# A nanobody against a uracil-DNA glycosylase family protein

A phenylalanine on the last helix of the target, a uracil-DNA glycosylase family protein from Eubacteriales, lay against three side chains of the starting nanobody. Beside it, a target strand paired with the binder's CDR3 loop. All structures and outcomes here were predicted by a model, and none was checked by experiment.

Target sequence: MKLHFFLPYLMDEIQLIAPKMIVTLGNVPLKAVSGDNSMNIGDVHGKPYTLTDGRILFPLYHPAAIIYNRALTQVYQEDLVTLKDFFGTL

Starting nanobody: QVQLVESGGGLVQAGGSLRLSCAASGSIFRIFRMGWYRQAPGKQRELVAAITSEGRTNYADSVKGRFTISRDNAKNTVYLQMNSLKPGDTAVYYCNLYILEGRRLYSYWGQGTQVTVSS

Modelled complex:
């Protein structure tokens, strides 16, 4: 599955270039990293947030959700463009 | 809400200079970052230059040494001085602003200003 190979590479590349940024995939790590159970991936995907420790949180849908809901393919692609644009300003 | 007004675009001969300005107005809380992007027909939008609230700058390799980003904090205005312009710099230039409100960084974009560099 292309998304499986792409996702680990993307996470490694982001961590290597911008260690002050965390990209979360899906609701579970989103809530854990933010410390905020009221956050829901449907509301916050593709939007950068600051964390109390000064790091930036960028939530994405989990790639598995795209496999089961192809309508999210374009949403995920658009979110990756937003991530690229935002990362370029760090 | 926040509005961005770009100015300074136009037609210029290769080797010439232009200065772009982008004034932010409205409910400006905390500016996190300001910058310039450009998009030529059939190409993806690319970062040109960015400046943080602390003054740190970041430039695309293709414009280093030719372009300079600066800002006037009192006017919430960012500038892009473009020197030694080349036909390859022809694009629509967009101002971008990130504002921190609560924990969220909100992104605002201008309408864009055309820069055309003739040979």
């Amino acid at each position: 599955m292309k998304l499986h190979f792409f996702l680990p590479y993307l996470m490694d590349e982001i961590q290597l270039i911008a260690p002050k940024m965390i990209v979360t995939l899906g609701n579970v790590p989103l809530k854990a990293v933010s410390g905020d159970n009221s956050m829901n991936i449907g509301d916050v995907h593709g939007k950068p947030y600051t964390l109390t420790d000064g790091r930036i949180l960028f939530p994405l849908y989990h790639p598995a959700a795209i496999i089961y809901n192809r309508a999210l393919t374009q949403v995920y692609q658009e979110d990756l463009v937003t991530l690229k644009d935002f990362f370029g300003t760090l | 809400q926040v509005q961005l007004v770009e100015s300074g675009g136009g037609l210029v001969q290769a080797g010439g200079s232009l200065r772009l300005s982008c004034a932010a107005s409205g409910s400006i809380f905390r500016i996190f970052r300001m910058g310039w992007y450009r998009q030529a027909p059939g190409k993806q939008r690319e970062l040109v230059a960015a400046i943080t609230s602390e003054g740190r700058t970041n430039y695309a390799d293709s414009v280093k040494g030719r372009f300079t980003i600066s800002r006037d904090n009192a006017k919430n205005t960012v500038y892009l001085q473009m020197n030694s312009l080349k036909p390859g710099d022809t694009a629509v230039y967009y101002c971008n602003l990130y504002i921190l409100e609560g924990r969220r960084l909100y992104s605002y974009w201008g309408q864009g200003t055309q820069v055309t560099v003739s040979s």

Numbering ran sequentially along each chain, without an antibody scheme. Every replacement was made in the template, meaning the best binder so far.

## The helix face and neighboring strand

The first mutant combined R33L, N58A and Y98R. Binder Arg33 and Asn58 had hydrogen-bonded to the backbone of target Thr89 and Gly88, respectively, while Tyr98 rested on that phenylalanine, Phe86. The mutant came out far behind in the prediction. It had no reliable pose, perhaps because two hydrogen-bonding side chains were removed and a charge approached a nonpolar surface.

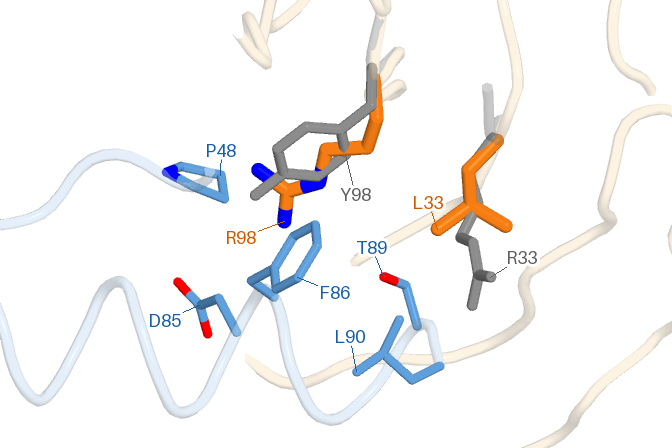
R33L and Y98R (old side chains gray, new orange) with target Phe86 and Thr89 (blue). These views use one predicted model apiece and draw its polar contacts as dashes; only those that persist from model to model count as bonds in the text.

R56I and R103P replaced one arginine with no steady contact and another that formed a salt bridge with target Asp36 and backbone hydrogen bonds with Thr50. This was a much poorer predicted binder, and its placement was uncertain. Proline lacks an amide hydrogen and may have disrupted the strand pairing.

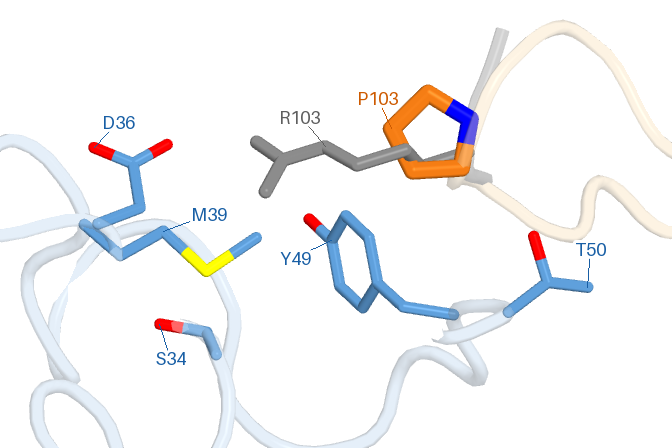
R103P with target Asp36, Tyr49 and Thr50.

R56P, Y98F and L105F altered the free Arg56 and two residues touching target Phe86. Leu105 also met target Pro48 and Thr50. By the model, the mutant was far less likely to bind. No convincing complex emerged, and crowding by the larger ring at 105 was one possible cause.

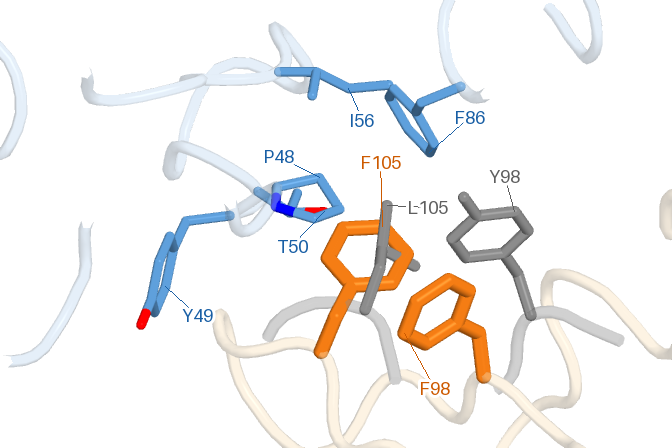
L105F and Y98F with target Pro48, Thr50 and Phe86.

## The patch around target Lys47

E101R changed a residue with no lasting contact, while R104W replaced an arginine lying against target Tyr49 and the likewise positive Lys47. The mutant came out ahead in the prediction and became the template. Trp104 covered target Met39, Val44, Lys47, Pro48 and Tyr49, whereas Arg101 found no partner. Broader packing and relief of repulsion probably outweighed the loss of binder Arg103's salt bridge.

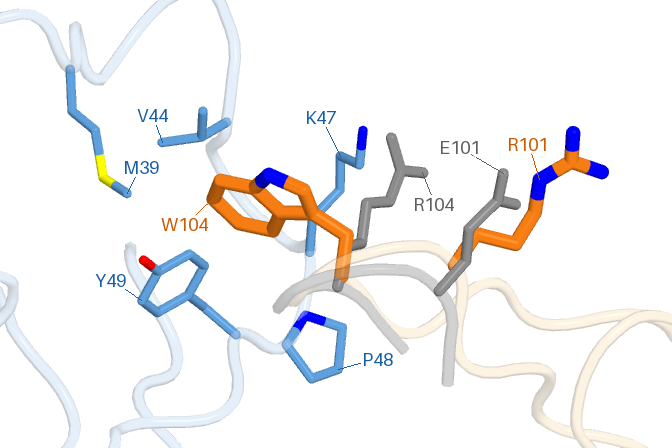
R104W and E101R with target Met39, Val44, Lys47 and Tyr49.

E54N and S107D, at positions without steady contacts, accompanied W104R, which withdrew the ring from that patch. The result was far inferior by the score. The model could not place it reliably, consistent with the patch preferring an aromatic surface to a positive charge.

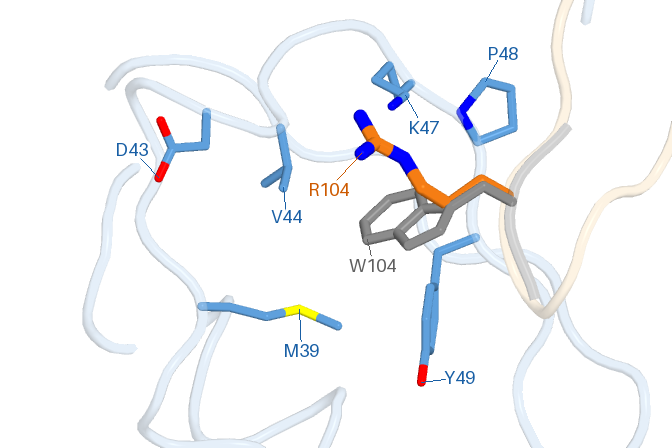
W104R with target Met39, Val44, Lys47 and Tyr49.

## Target Phe86 and its surroundings

F32Y and Y98T changed two rings that touched target Phe86, the second now also reaching Pro48. The mutant was a poorer predicted binder. Tyr32 only grazed target Ile56, and Thr98 kept Phe86 but lost Pro48, suggesting thinner coverage of this nonpolar surface.

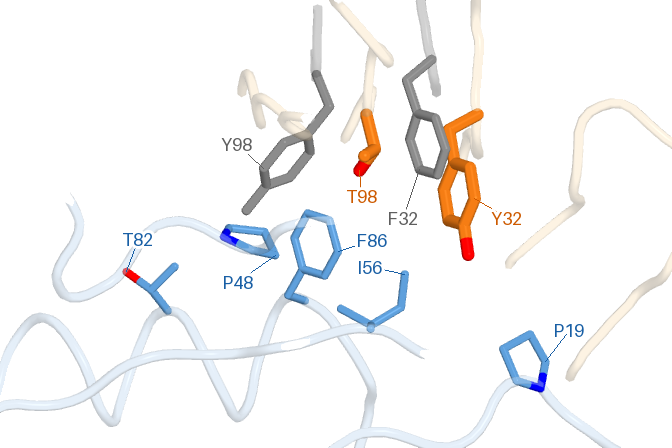
Y98T and F32Y with target Pro48, Ile56 and Phe86.

Next came A50Y, N58S and R103F. Ala50 had touched target Thr89, Asn58 had bonded to Gly88, and Arg103 had run along Tyr49, Thr50 and Thr52. The prediction put this mutant far behind, with no dependable pose. Added bulk at 50 or lost polar contacts could have contributed.

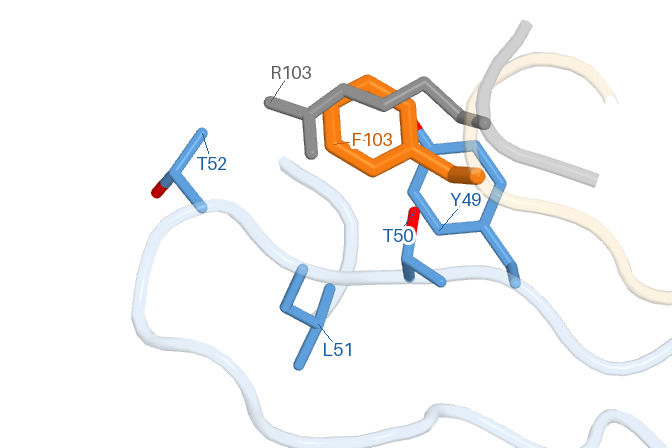
R103F with target Tyr49, Thr50 and Thr52.

Y98L, R103I and L105V replaced the strand-pairing arginine and two residues resting on target Pro48 and Phe86. Binding was much less likely, by the model. The geometry was unresolved, but smaller side chains at 98 and 105 may have left a gap.

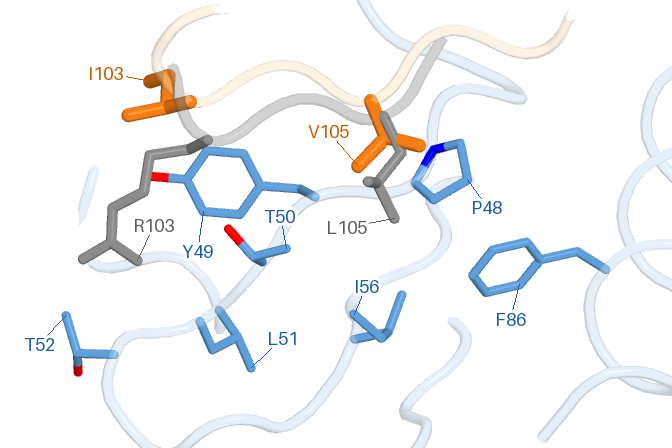
L105V and R103I with target Pro48, Thr50 and Phe86.

R33P and Y106R removed side chains hydrogen-bonded to target Thr89 and Lys47, respectively, and Y98H changed the ring over Phe86. This mutant was greatly inferior by the score and lacked a trustworthy pose. Proline may have distorted the binder, and Arg106 may have repelled target Lys47.

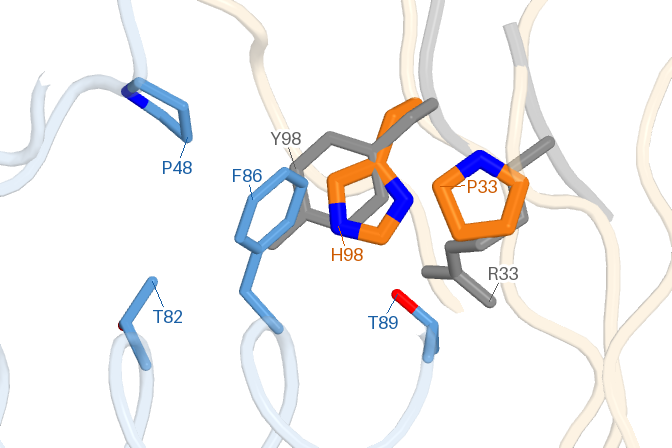
Y98H and R33P with target Pro48, Phe86 and Thr89.

F29S, N58R and L105I followed. Phe29 had no regular partner, Asn58 bonded to target Gly88, and Leu105 sat among target Pro48, Thr50 and Phe86. The mutant was a better predicted binder and took over as template. Ile105 preserved leucine's contacts, while Arg58 kept the hydrogen bond and added packing on Gly88. Either might have improved the fit.

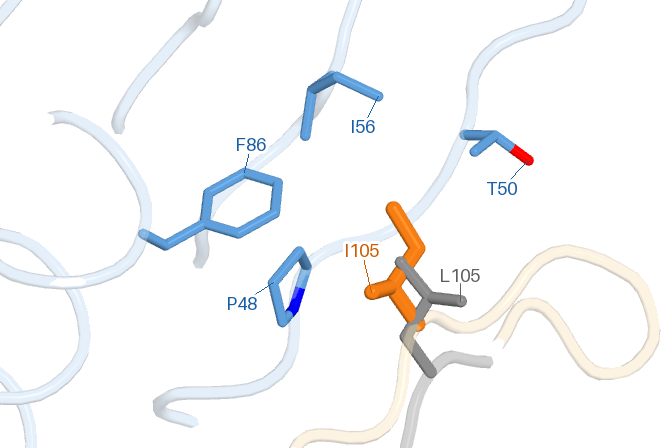
L105I with target Pro48, Thr50, Ile56 and Phe86.

F32Y, A50Y and I105V were then combined. Phe32 had touched target Ile56, Phe86 and Leu90, Ala50 had met Thr89, and Ile105 had occupied the site by Pro48. The mutant fell far behind in the prediction. No clear arrangement emerged, though a hydroxyl among nonpolar residues and mismatched side-chain sizes were plausible causes.

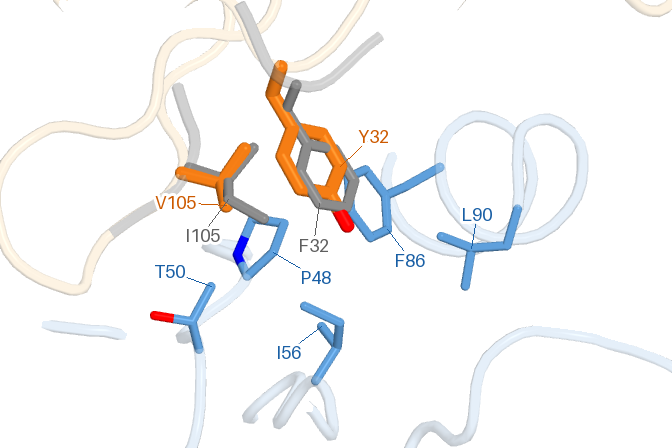
I105V and F32Y with target Pro48, Ile56, Phe86 and Leu90.

## The helix tip

R33S and R56L removed two arginines, the first bonded to the backbone of target Thr89 and the second now leaning on target Leu16. Superior by the score, this mutant became the template. Ser33 only brushed Thr89 and Leu56 made no steady contact, but binder Tyr98 now reached Thr89. The smaller residue at 33 may have let the ring settle closer.

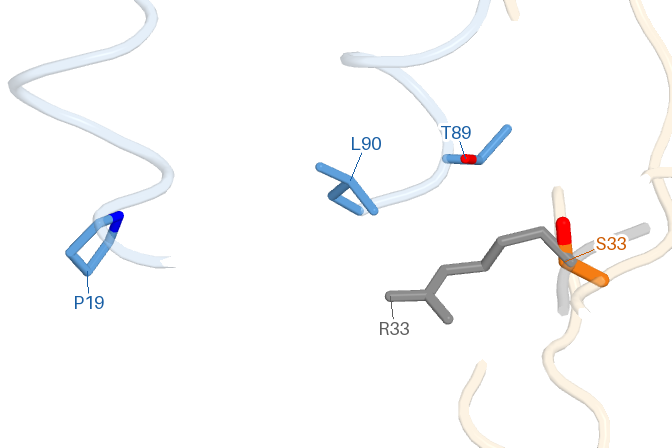
R33S with target Pro19, Thr89 and Leu90.

R58K, Y98K and Y106V came together. Arg58 had bonded to the backbone of target Leu90 near Lys20, Tyr98 had covered Phe86 and Thr89, and Tyr106 no longer had a stable partner. The model rated the mutant far less likely to bind and left its position uncertain. Lysine at 98 probably substituted poorly for aromatic packing.

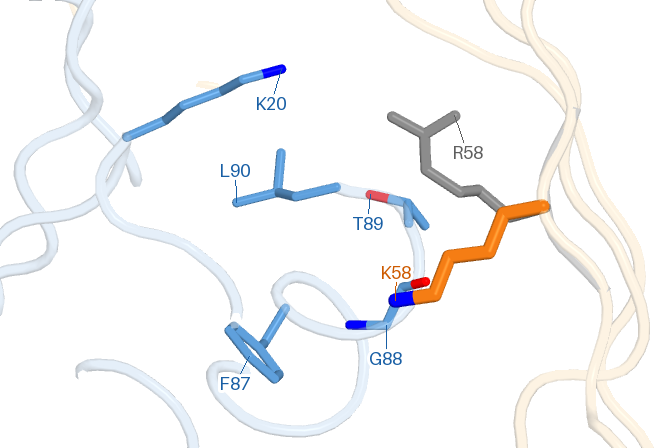
R58K with target Lys20, Gly88 and Leu90.

S33G, Y98T and L100I changed the same tyrosine and two light contacts, from Ser33 to target Thr89 and from Leu100 to target Thr50. The result was a far poorer predicted binder. Without a credible pose, loss of the ring remained only a suspected cause.

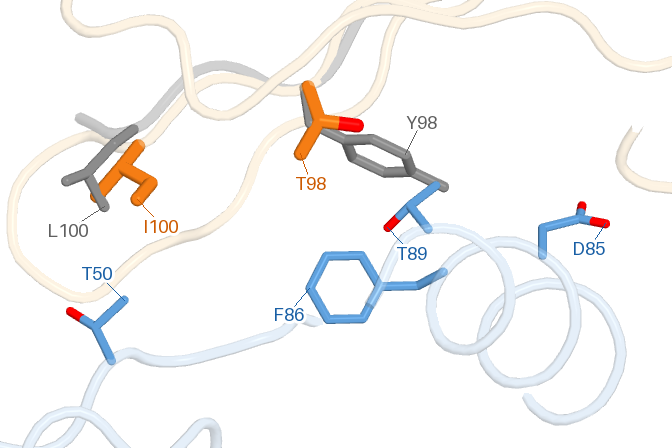
Y98T and L100I with target Thr50, Phe86 and Thr89.

## Between strand and helix

N96L, Y98M and I105H replaced a residue grazing target Thr89 and two lying on Phe86. The mutant was far inferior by the score. Met98 retained tyrosine's packing partners and His105 hydrogen-bonded to target Thr50, but binder Arg103 lost one bond to that threonine. A polar ring may have fitted this largely nonpolar site badly.

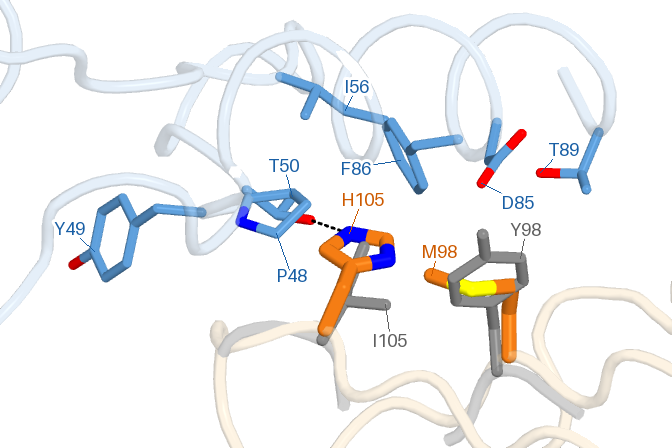
I105H and Y98M with target Pro48, Thr50, Phe86 and Thr89.

R58S and I105F exchanged the arginine holding target Leu90 and the isoleucine among Pro48, Thr50 and Phe86. In the prediction, the pair came out far behind. Ser58 bonded to target Gly88 instead, and Phe105 traded Thr50 for Ile56. Shorter reach at 58 and excess bulk at 105 were both possible explanations.

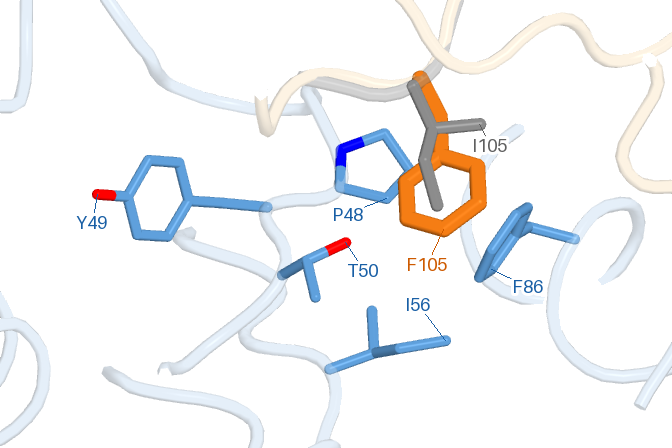
I105F with target Pro48, Thr50, Ile56 and Phe86.

## The rim of the interface

R30S, L56S and Y106D involved three residues without persistent target contacts. The mutant was more likely to bind, by the model, and was adopted as the template. None of the new residues made steady contact, although binder Arg103 gained a hydrogen bond to target Tyr49. The contacts did not clearly explain the gain, but Asp106 might have attracted target Lys47 from a distance.

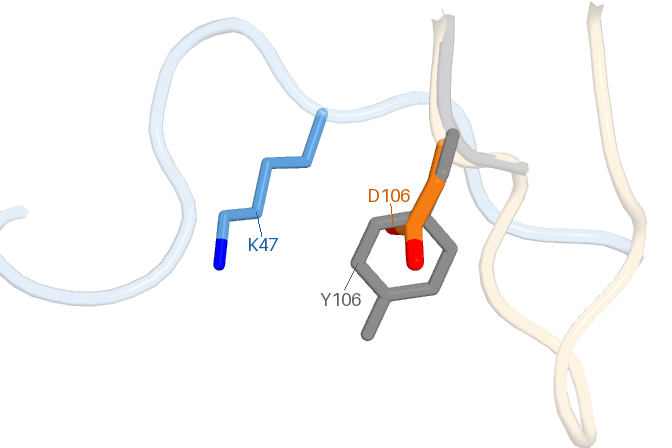
Y106D with target Lys47.

A50Y and L100I replaced the alanine against target Thr89 and the leucine skimming target Thr50. This was a much poorer predicted binder. Tyr50 still met Thr89, but Ile100 had no partner, and binder Tyr98 lost a hydrogen bond to the backbone of target Phe86. The added bulk may have shifted the binder against the helix.

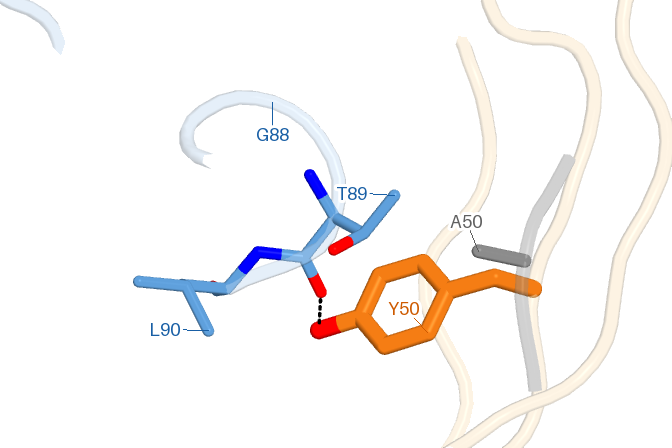
A50Y with target Gly88, Thr89 and Leu90.

## The whole interface

The best design was the template produced by R30S, L56S and Y106D, which also carried F29S, R33S, N58R, E101R, R104W and L105I. It came out far ahead of the start in the prediction, with a confidently modelled interface.

Final nanobody: QVQLVESGGGLVQAGGSLRLSCAASGSISSIFSMGWYRQAPGKQRELVAAITSEGSTRYADSVKGRFTISRDNAKNTVYLQMNSLKPGDTAVYYCNLYILRGRWIDSYWGQGTQVTVSS

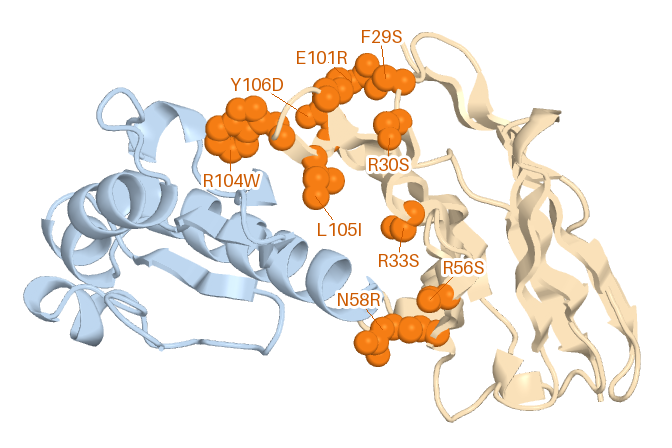
The final complex, with the target pale blue, the binder pale orange and side chains differing from the start as orange spheres.

Along the target strand, the predictions favored backbone pairing through binder Arg103 and Ile105, with a broad aromatic, Trp104, on the patch around target Lys47. Over target Phe86 they favored Phe32, Tyr98 and a medium aliphatic side chain, isoleucine or leucine, at 105. At the helix tip they preferred small residues at 33 and 50, and a long Arg58 reaching target Leu90. Framework Tyr37, Arg45 and Trp109 held target Asp85 but were never varied.

The predictions disfavored every mutant that replaced Tyr98 or Arg103, put tyrosine at 32 or 50, restored arginine at 104, or put valine or a ring at 105. Because replacements always came in groups, these preferences were inferences from combined effects.